# Designing a minibinder for a Polyangiaceae histidine phosphatase

A proline near the end of a helix is the landmark of this site on a histidine phosphatase family protein from a Polyangiaceae bacterium. Its ring offers a small nonpolar surface, flanked by the edge of a strand and a polar loop. The structures here are generated by computer, and every effect on binding is predicted from them rather than measured.

Target sequence: MKRLVVMRHAKSDWDAGASSDHERPLNERGRREAPSVGRELAERGYAPDIVLTSDSKRTTETLELAQPFWPNAKVVAMRALYHAGIVEVRDALPSVPTDAETLLVLGHNPGWEGMVSQLSGKHVEMKTSYAAVLESDADSFDAALAPGAKLKLVAMIKPHA

Starting minibinder, 63 residues: MKKAKEEVEEKQKAFEDFLKKHNIKINVFNISNLTKEEQKEFFRLFRELLDAQSREKKEKKKR

Computed backbone of the complex, before any changes:
């Protein structure tokens, strides 16, 4: 069994200090919400073994706030996941250990919402801080995420107020 | 025939040398500035290390 957690970054803001979209930081709401999702993933047994993340500021800050709840996770950050989709996630799978059970990918809409909808066969809405939990009976992530593969959407973890 | 522990030590050194060569921090492995070929080498070294660690863990449980 393989588990994919698809997490969208927390709420961000254009403030006077951001030099580009890539450098937009989280806003105050995003900073409150990210730890609640990180904690709930861990509490429900969905803490990742490995995280693949976009290298943008808003994904990095989301990770910094969620990561304390996942003390054993390995983290790889890469530009290739900035505004990416399922193709880029598949290309990054060589970085995932063969016996990893739970992979978390942290990134951006519209690609992340599209990825969950495609993989689950369900129409979903991925707001900021949402984490979709998908499961497959496959023995590898290469098989679980192969073209045409479907995964079961078992939870949508949302920030609580 | 190498022991599982010696394999982990060998793979860990190779991976750490790669991280040092490319100034990659150990908390979050940011590979954004690597070329595609360097990213392939990162993936190979990282997976080899983690797989060796898994084999060592399984060997300890067999005892």
């Amino acid at each position: 069994m393989k588990r994919l957690v698809v997490m969208r970054h927390a709420k961000s803001d254009w403030d006077a200090g951001a030099s580009s979209d890539h450098e937009r930081p989280l806003n105050e709401r995003g900073r409150r919400e990210a730890p609640s999702v990180g904690r709930e993933l861990a509490e429900r047994g969905y803490a990742p073994d490995i995280v693949l993340t976009s290298d943008s500021k808003r994904t990095t800050e989301t990770l910094e706030l969620a990561q304390p709840f996942w003390p054993n996770a390995k983290v790889v950050a890469m530009r290739a996941l900035y505004h990416a989709g399922i193709v880029e996630v598949r290309d990054a799978l060589p970085s995932v250990p063969t016996d990893a059970e739970t992979l978390l990918v942290l990134g951006h809409n519209p690609g992340w919402e599209g990825m969950v909808s495609q993989l689950s066969g369900k129409h979903v809405e991925m707001k900021t801080s949402y984490a979709a939990v998908l499961e497959s009976d496959a023995d590898s992530f290469d098989a679980a995420l192969a073209p045409g593969a479907k995964l079961k959407l078992v939870a949508m973890i949302k920030p609580h107020a | 025939m190498k022991k599982a522990k010696e394999e982990v030590e060998e793979k860990q050194k190779a991976f750490e040398d790669f991280l040092k060569k490319h100034n990659i921090k150990i908390n979050v492995f940011n590979i954004s500035n690597l070329t595609k070929e360097e990213q392939k080498e990162f993936f190979r070294l990282f997976r080899e290390l983690l797989d060796a660690q898994s084999r060592e863990k399984k060997e300890k449980k067999k005892r």

The proline is target P94. The binder's second helix runs past it toward target T98 and D99, while a binder loop lies along the target strand from V75 to M78. Each mutant is made from the running best, initially the starting design, and compared with it. All mutations are in the binder.

## The loop beside the target strand

N30L+D51T is expected to be a weaker binder and is set aside. Binder N30 rests against target A77, and D51, on the second helix, hydrogen-bonds to target T98. Leucine removes a polar group from the loop, and threonine removes a charge from the helix. The mutant cannot be placed reliably on the target, so its contacts are unknown, and either change could be responsible.

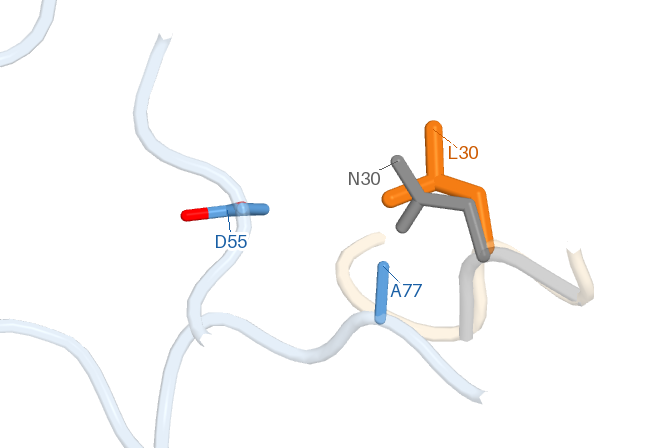
Binder mutation N30L near target D55 and A77, with the old side chain gray, the new one orange and target residues blue. Dashes in these pictures mark polar contacts in a single prediction; some don't hold up in repeat predictions, and the text doesn't count them.

With N30W+L50V, predicted binding is greatly reduced. Tryptophan puts a large ring where binder N30 meets target A77, and valine shortens binder L50, which leans on target P97. Crowding in the loop or lost reach from the helix could explain this, but no dependable complex emerges to distinguish them.

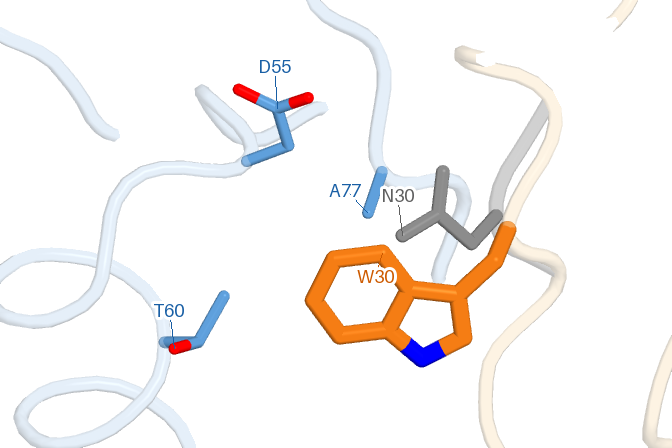
N30W beside target D55, T60 and A77.

## The backbone around target P94

The modelled interaction gets much weaker with N27Q+R47K. Binder N27, in the loop, only grazes target Q67. Binder R47 reaches from the second helix to hydrogen-bond with the backbone of target L93, P94 and V96, and also lies against P94 and T98. Lysine keeps the charge but lacks arginine's broad guanidinium group, which can serve several carbonyls at once. That makes R47K the likelier cause, although the mutant's placement is uncertain.

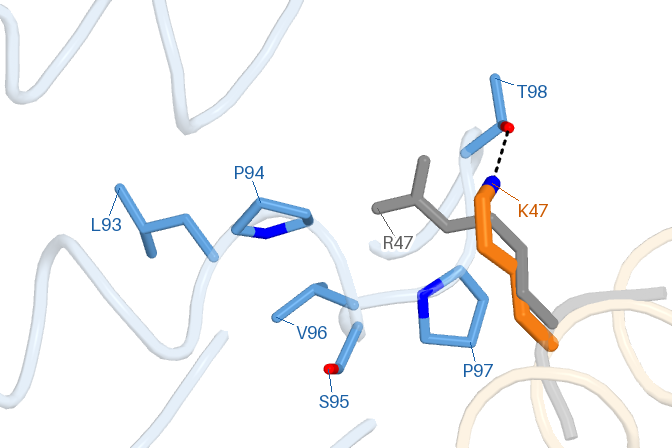
R47K with the target stretch from L93 to T98.

N30T+R47Y is expected to be a far weaker binder, so the starting design remains the running best. Threonine introduces a branched side chain beside target A77, while tyrosine's hydroxyl is a poor substitute for the arginine's backbone bonds. No trustworthy arrangement is found, but another large loss involving binder R47 strengthens the suspicion that it matters.

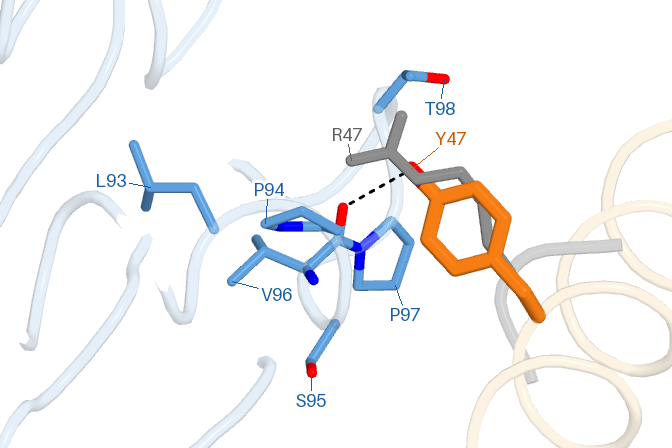
R47Y among target residues L93 through T98.

## The loop and the helix near target T98 and D99

Predicted binding is essentially unchanged by V28P+D51E+S54N, which is not carried forward. Binder P28 keeps the valine's contact with target V75 and adds A77. Binder E51 trades the hydrogen bond to target T98 for contact with P97, and binder N54 keeps the bond to target D99 while fitting more closely against it. Elsewhere, binder F29 loses its contact with target V76, and binder R47 its bonds to target L93 and V96. The gains and losses plausibly cancel.

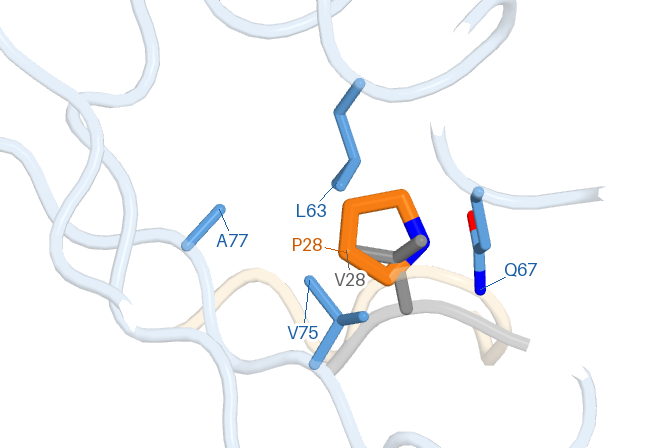
V28P with target L63, Q67, V75 and A77.

S32D+D51N sharply reduces predicted binding and leaves the complex poorly defined. Binder S32, in the loop, hydrogen-bonds to target D55 and the backbone of R79, and nestles against R79. An aspartate here would face the negative charge of target D55, so repulsion is a reasonable inference. Asparagine at binder position 51 could in principle still bond to target T98.

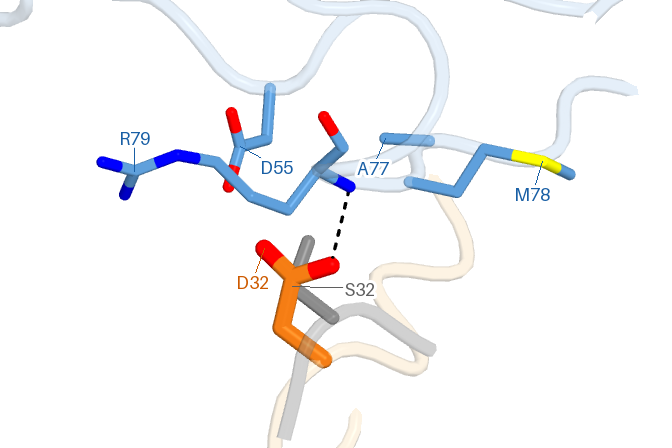
S32D next to target D55, A77, M78 and R79.

## The surface around target V76 and P94

Q12R+F29M is expected to be a stronger binder and becomes the running best. Binder position 12, on the first helix, has no steady target contact before or after. Binder M29 keeps the backbone hydrogen bonds to target V75 and A77, which need no aromatic ring, but gives up the phenylalanine's contact with V76. Binder V28 gains contact with target L63, while binder D51 loses its bond to target T98. A flexible methionine may let the loop settle better, but the contacts do not clearly explain the gain.

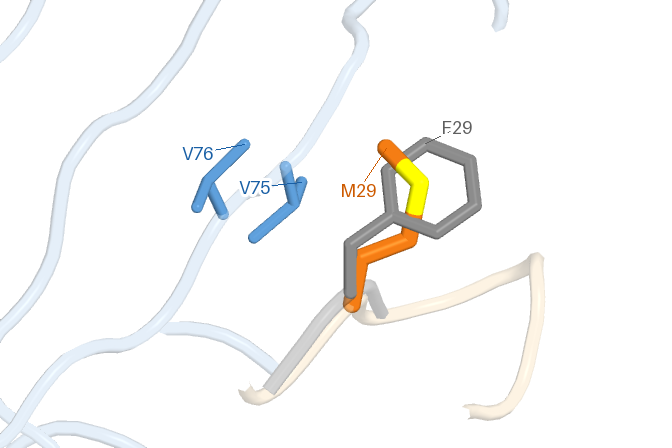
F29M alongside target V75 and V76.

Adding F42Y+S54T makes the modelled interaction much weaker. On the second helix, binder F42 sits against target V76, and binder S54 now only brushes target D99. Tyrosine may push a hydroxyl into a nonpolar contact, while threonine is branched in a way that helices tend to disfavor. The new geometry is too uncertain to confirm either idea.

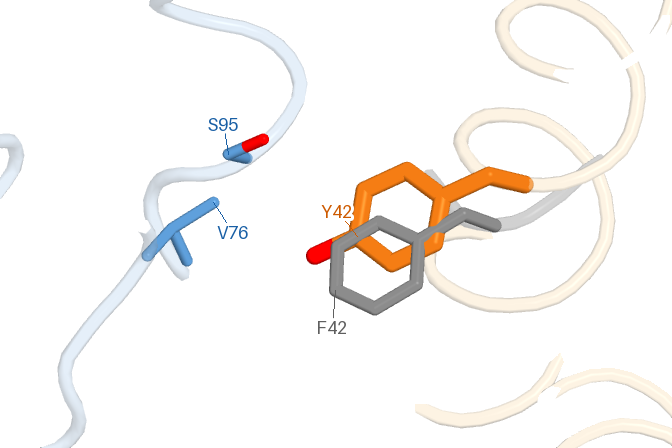
F42Y near target V76 and S95.

For S32G+F43L, predicted binding is heavily reduced, and no reliable fit appears. Glycine removes the serine hydroxyl that suits target D55 and R79, and probably loosens the loop. Leucine reshapes the helix surface where binder F43 covers target P94 and S95. Their effects cannot be separated here.

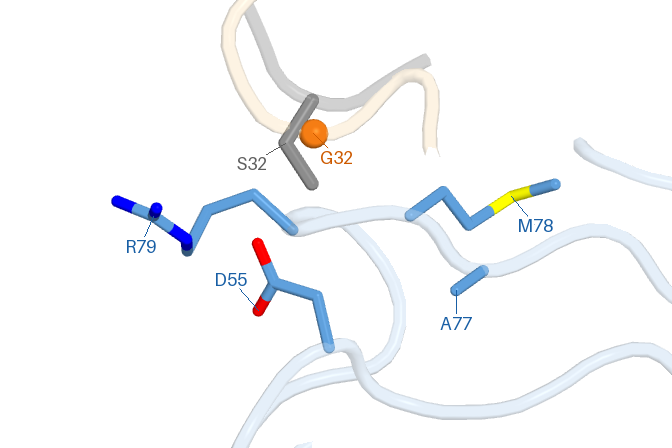
S32G with target D55 and A77 through R79.

M29K+I31F+F46W is expected to be a much weaker binder. Binder M29 and I31 pair with the target strand through their backbones, and I31 also fits against target V76 and M78. Binder F46, on the second helix, touches target K74. Larger rings and a new charge may overcrowd or disturb this surface, though the mutant has no settled position in which to check.

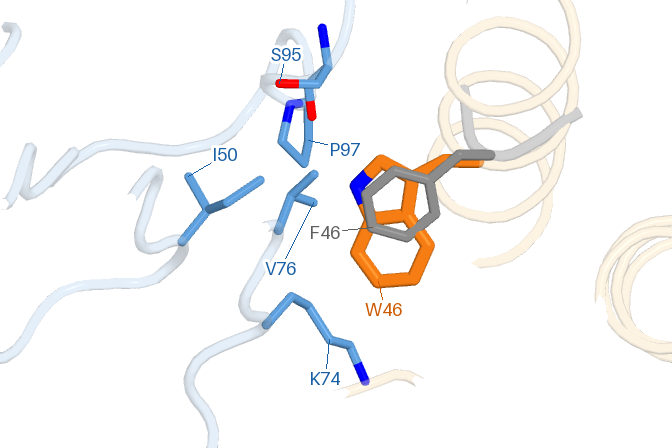
F46W, laid onto the earlier design's pose, with target I50, K74, V76, S95 and P97.

The modelled interaction gets far weaker with M29Q+R47F, and its contacts cannot be assigned. Glutamine could in principle keep binder M29's backbone bonds to target V75 and A77. A phenylalanine side chain, however, cannot donate the hydrogen bonds that binder R47 makes to target P94 and V96. As with lysine and tyrosine, losing the arginine is the likely problem.

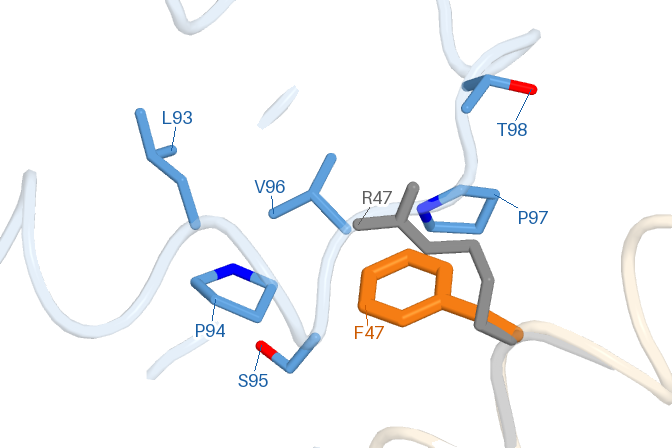
R47F, superimposed on the earlier design's pose, beside target L93 through T98.

F42Y+D51F greatly reduces predicted binding, leaving Q12R+F29M as the running best. Binder D51 is only just in reach of target T98, and phenylalanine would put a greasy ring beside that polar residue. Tyrosine again alters the contact with target V76. Without a credible complex, the recurrence of F42Y in large losses is suggestive rather than conclusive.

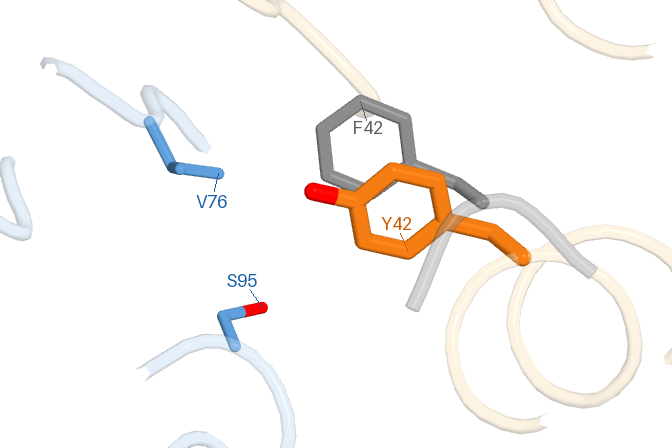
F42Y shown with target V76 and S95.

N27E+F43A is expected to be a much stronger binder, and both mutations are carried forward. Binder E27 skims target Q67 and V75, just as the asparagine does. Binder A43 still meets target P94 but loses the phenylalanine's contact with S95. Alanine favors helices, and its small size may let this one seat more comfortably, while glutamate adds a charge at the rim. Neither forms a new contact that would account for so large a gain.

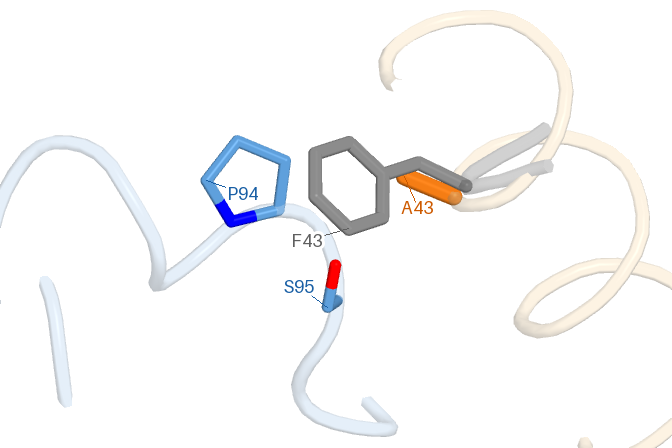
F43A facing target P94 and S95.

## The margins of the interface

With M29F+S32D+Q39E, predicted binding is severely reduced, and the mutant is dropped. Phenylalanine returns to a loop position that bonds through its backbone to target V75 and A77, and binder Q39, on the second helix, has no lasting target contact. Aspartate again replaces the serine that bonds to target D55 and R79. Charge repulsion would fit both S32D mutants, although this one also lacks a clear placement and its other mutations may contribute.

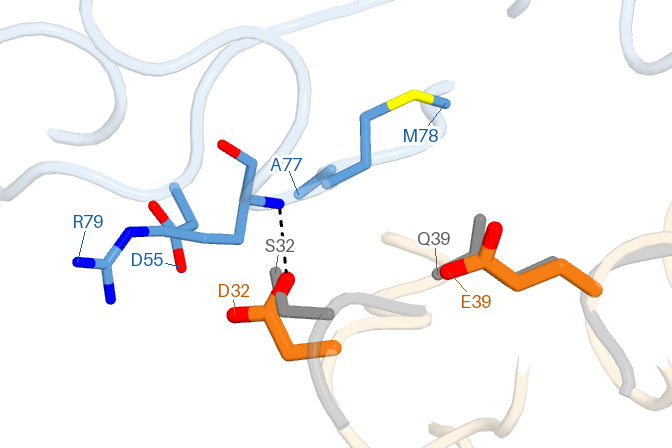
S32D and Q39E with target D55, A77, M78 and R79.

The modelled interaction gets stronger with A4L+F15H+F46L, which becomes the running best. Binder positions 4 and 15, on the first helix, make no steady target contact in either form. Binder F46 presses against target I50 and K74, whereas L46 only lightly touches target I50, V76 and S95. Contacts appear elsewhere: binder E27 forms a backbone hydrogen bond to target Q67, binder A43 reaches target S95, and binder D51 rests on target T98. Less bulk may allow a closer fit overall, though the first-helix mutations could also act indirectly.

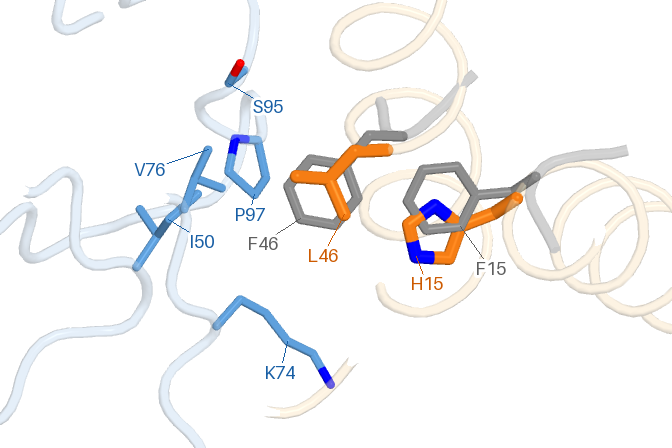
F46L and F15H with target I50, K74, V76, S95 and P97.

L49Y+D51N+K61A leaves predicted binding about the same and is not kept. Binder positions 49 and 61, on the second helix, have no consistent target contact before or after. Binder N51 preserves the aspartate's hydrogen bonds to the side chain and backbone of target T98, though it lies less snugly there. The charge therefore seems dispensable, which points toward S32D as the cause of the earlier S32D+D51N loss.

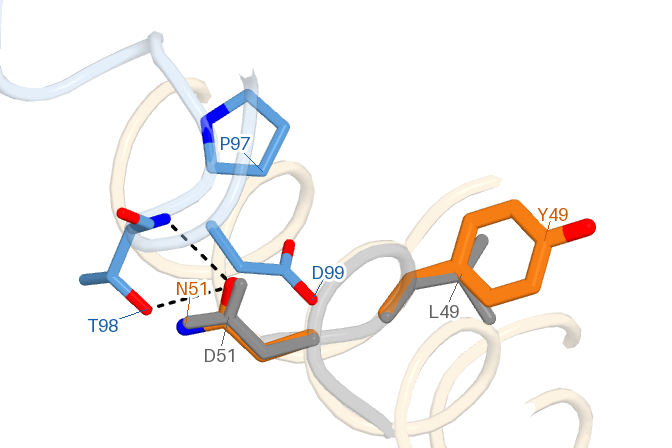
D51N and L49Y with target P97, T98 and D99.

## The whole interface

The overall best design carries A4L+Q12R+F15H+N27E+F29M+F43A+F46L. It is expected to be a far stronger binder than the starting design, and its interface is predicted with confidence.

Final sequence: MKKLKEEVEEKRKAHEDFLKKHNIKIEVMNISNLTKEEQKEFARLLRELLDAQSREKKEKKKR

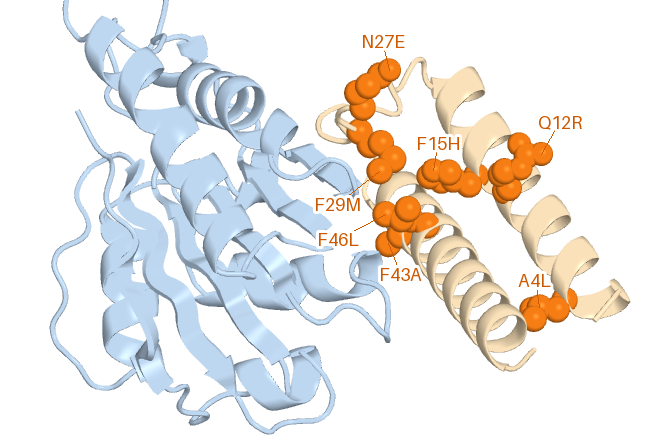
The final complex, with the target pale blue, the binder pale orange and side chains that differ from the start as orange spheres.

The predictions favor a binder loop whose backbone pairs with target V75 and A77 through positions 29 and 31, with moderately sized nonpolar side chains at 28, 29 and 31 covering the strand. They favor keeping asparagine at 30, and a small, neutral serine at 32 to bond with target D55 and R79.

On the binder's second helix, they favor phenylalanine at 42 against target V76, arginine at 47 for the backbone around target P94, and leucine at 50 against target P97. Alanine at 43 and leucine at 46 appear preferable to aromatic rings. Polar side chains at 51 and 54 suit target T98 and D99, with some latitude, and binder K58 forms a salt bridge to target D99 in the final model.

The predictions argue against replacing binder R47, putting aspartate or glycine at 32, adding a hydroxyl at 42, or introducing larger rings at 30, 31 and 46. Because every mutant combines mutations, each of these preferences remains an inference.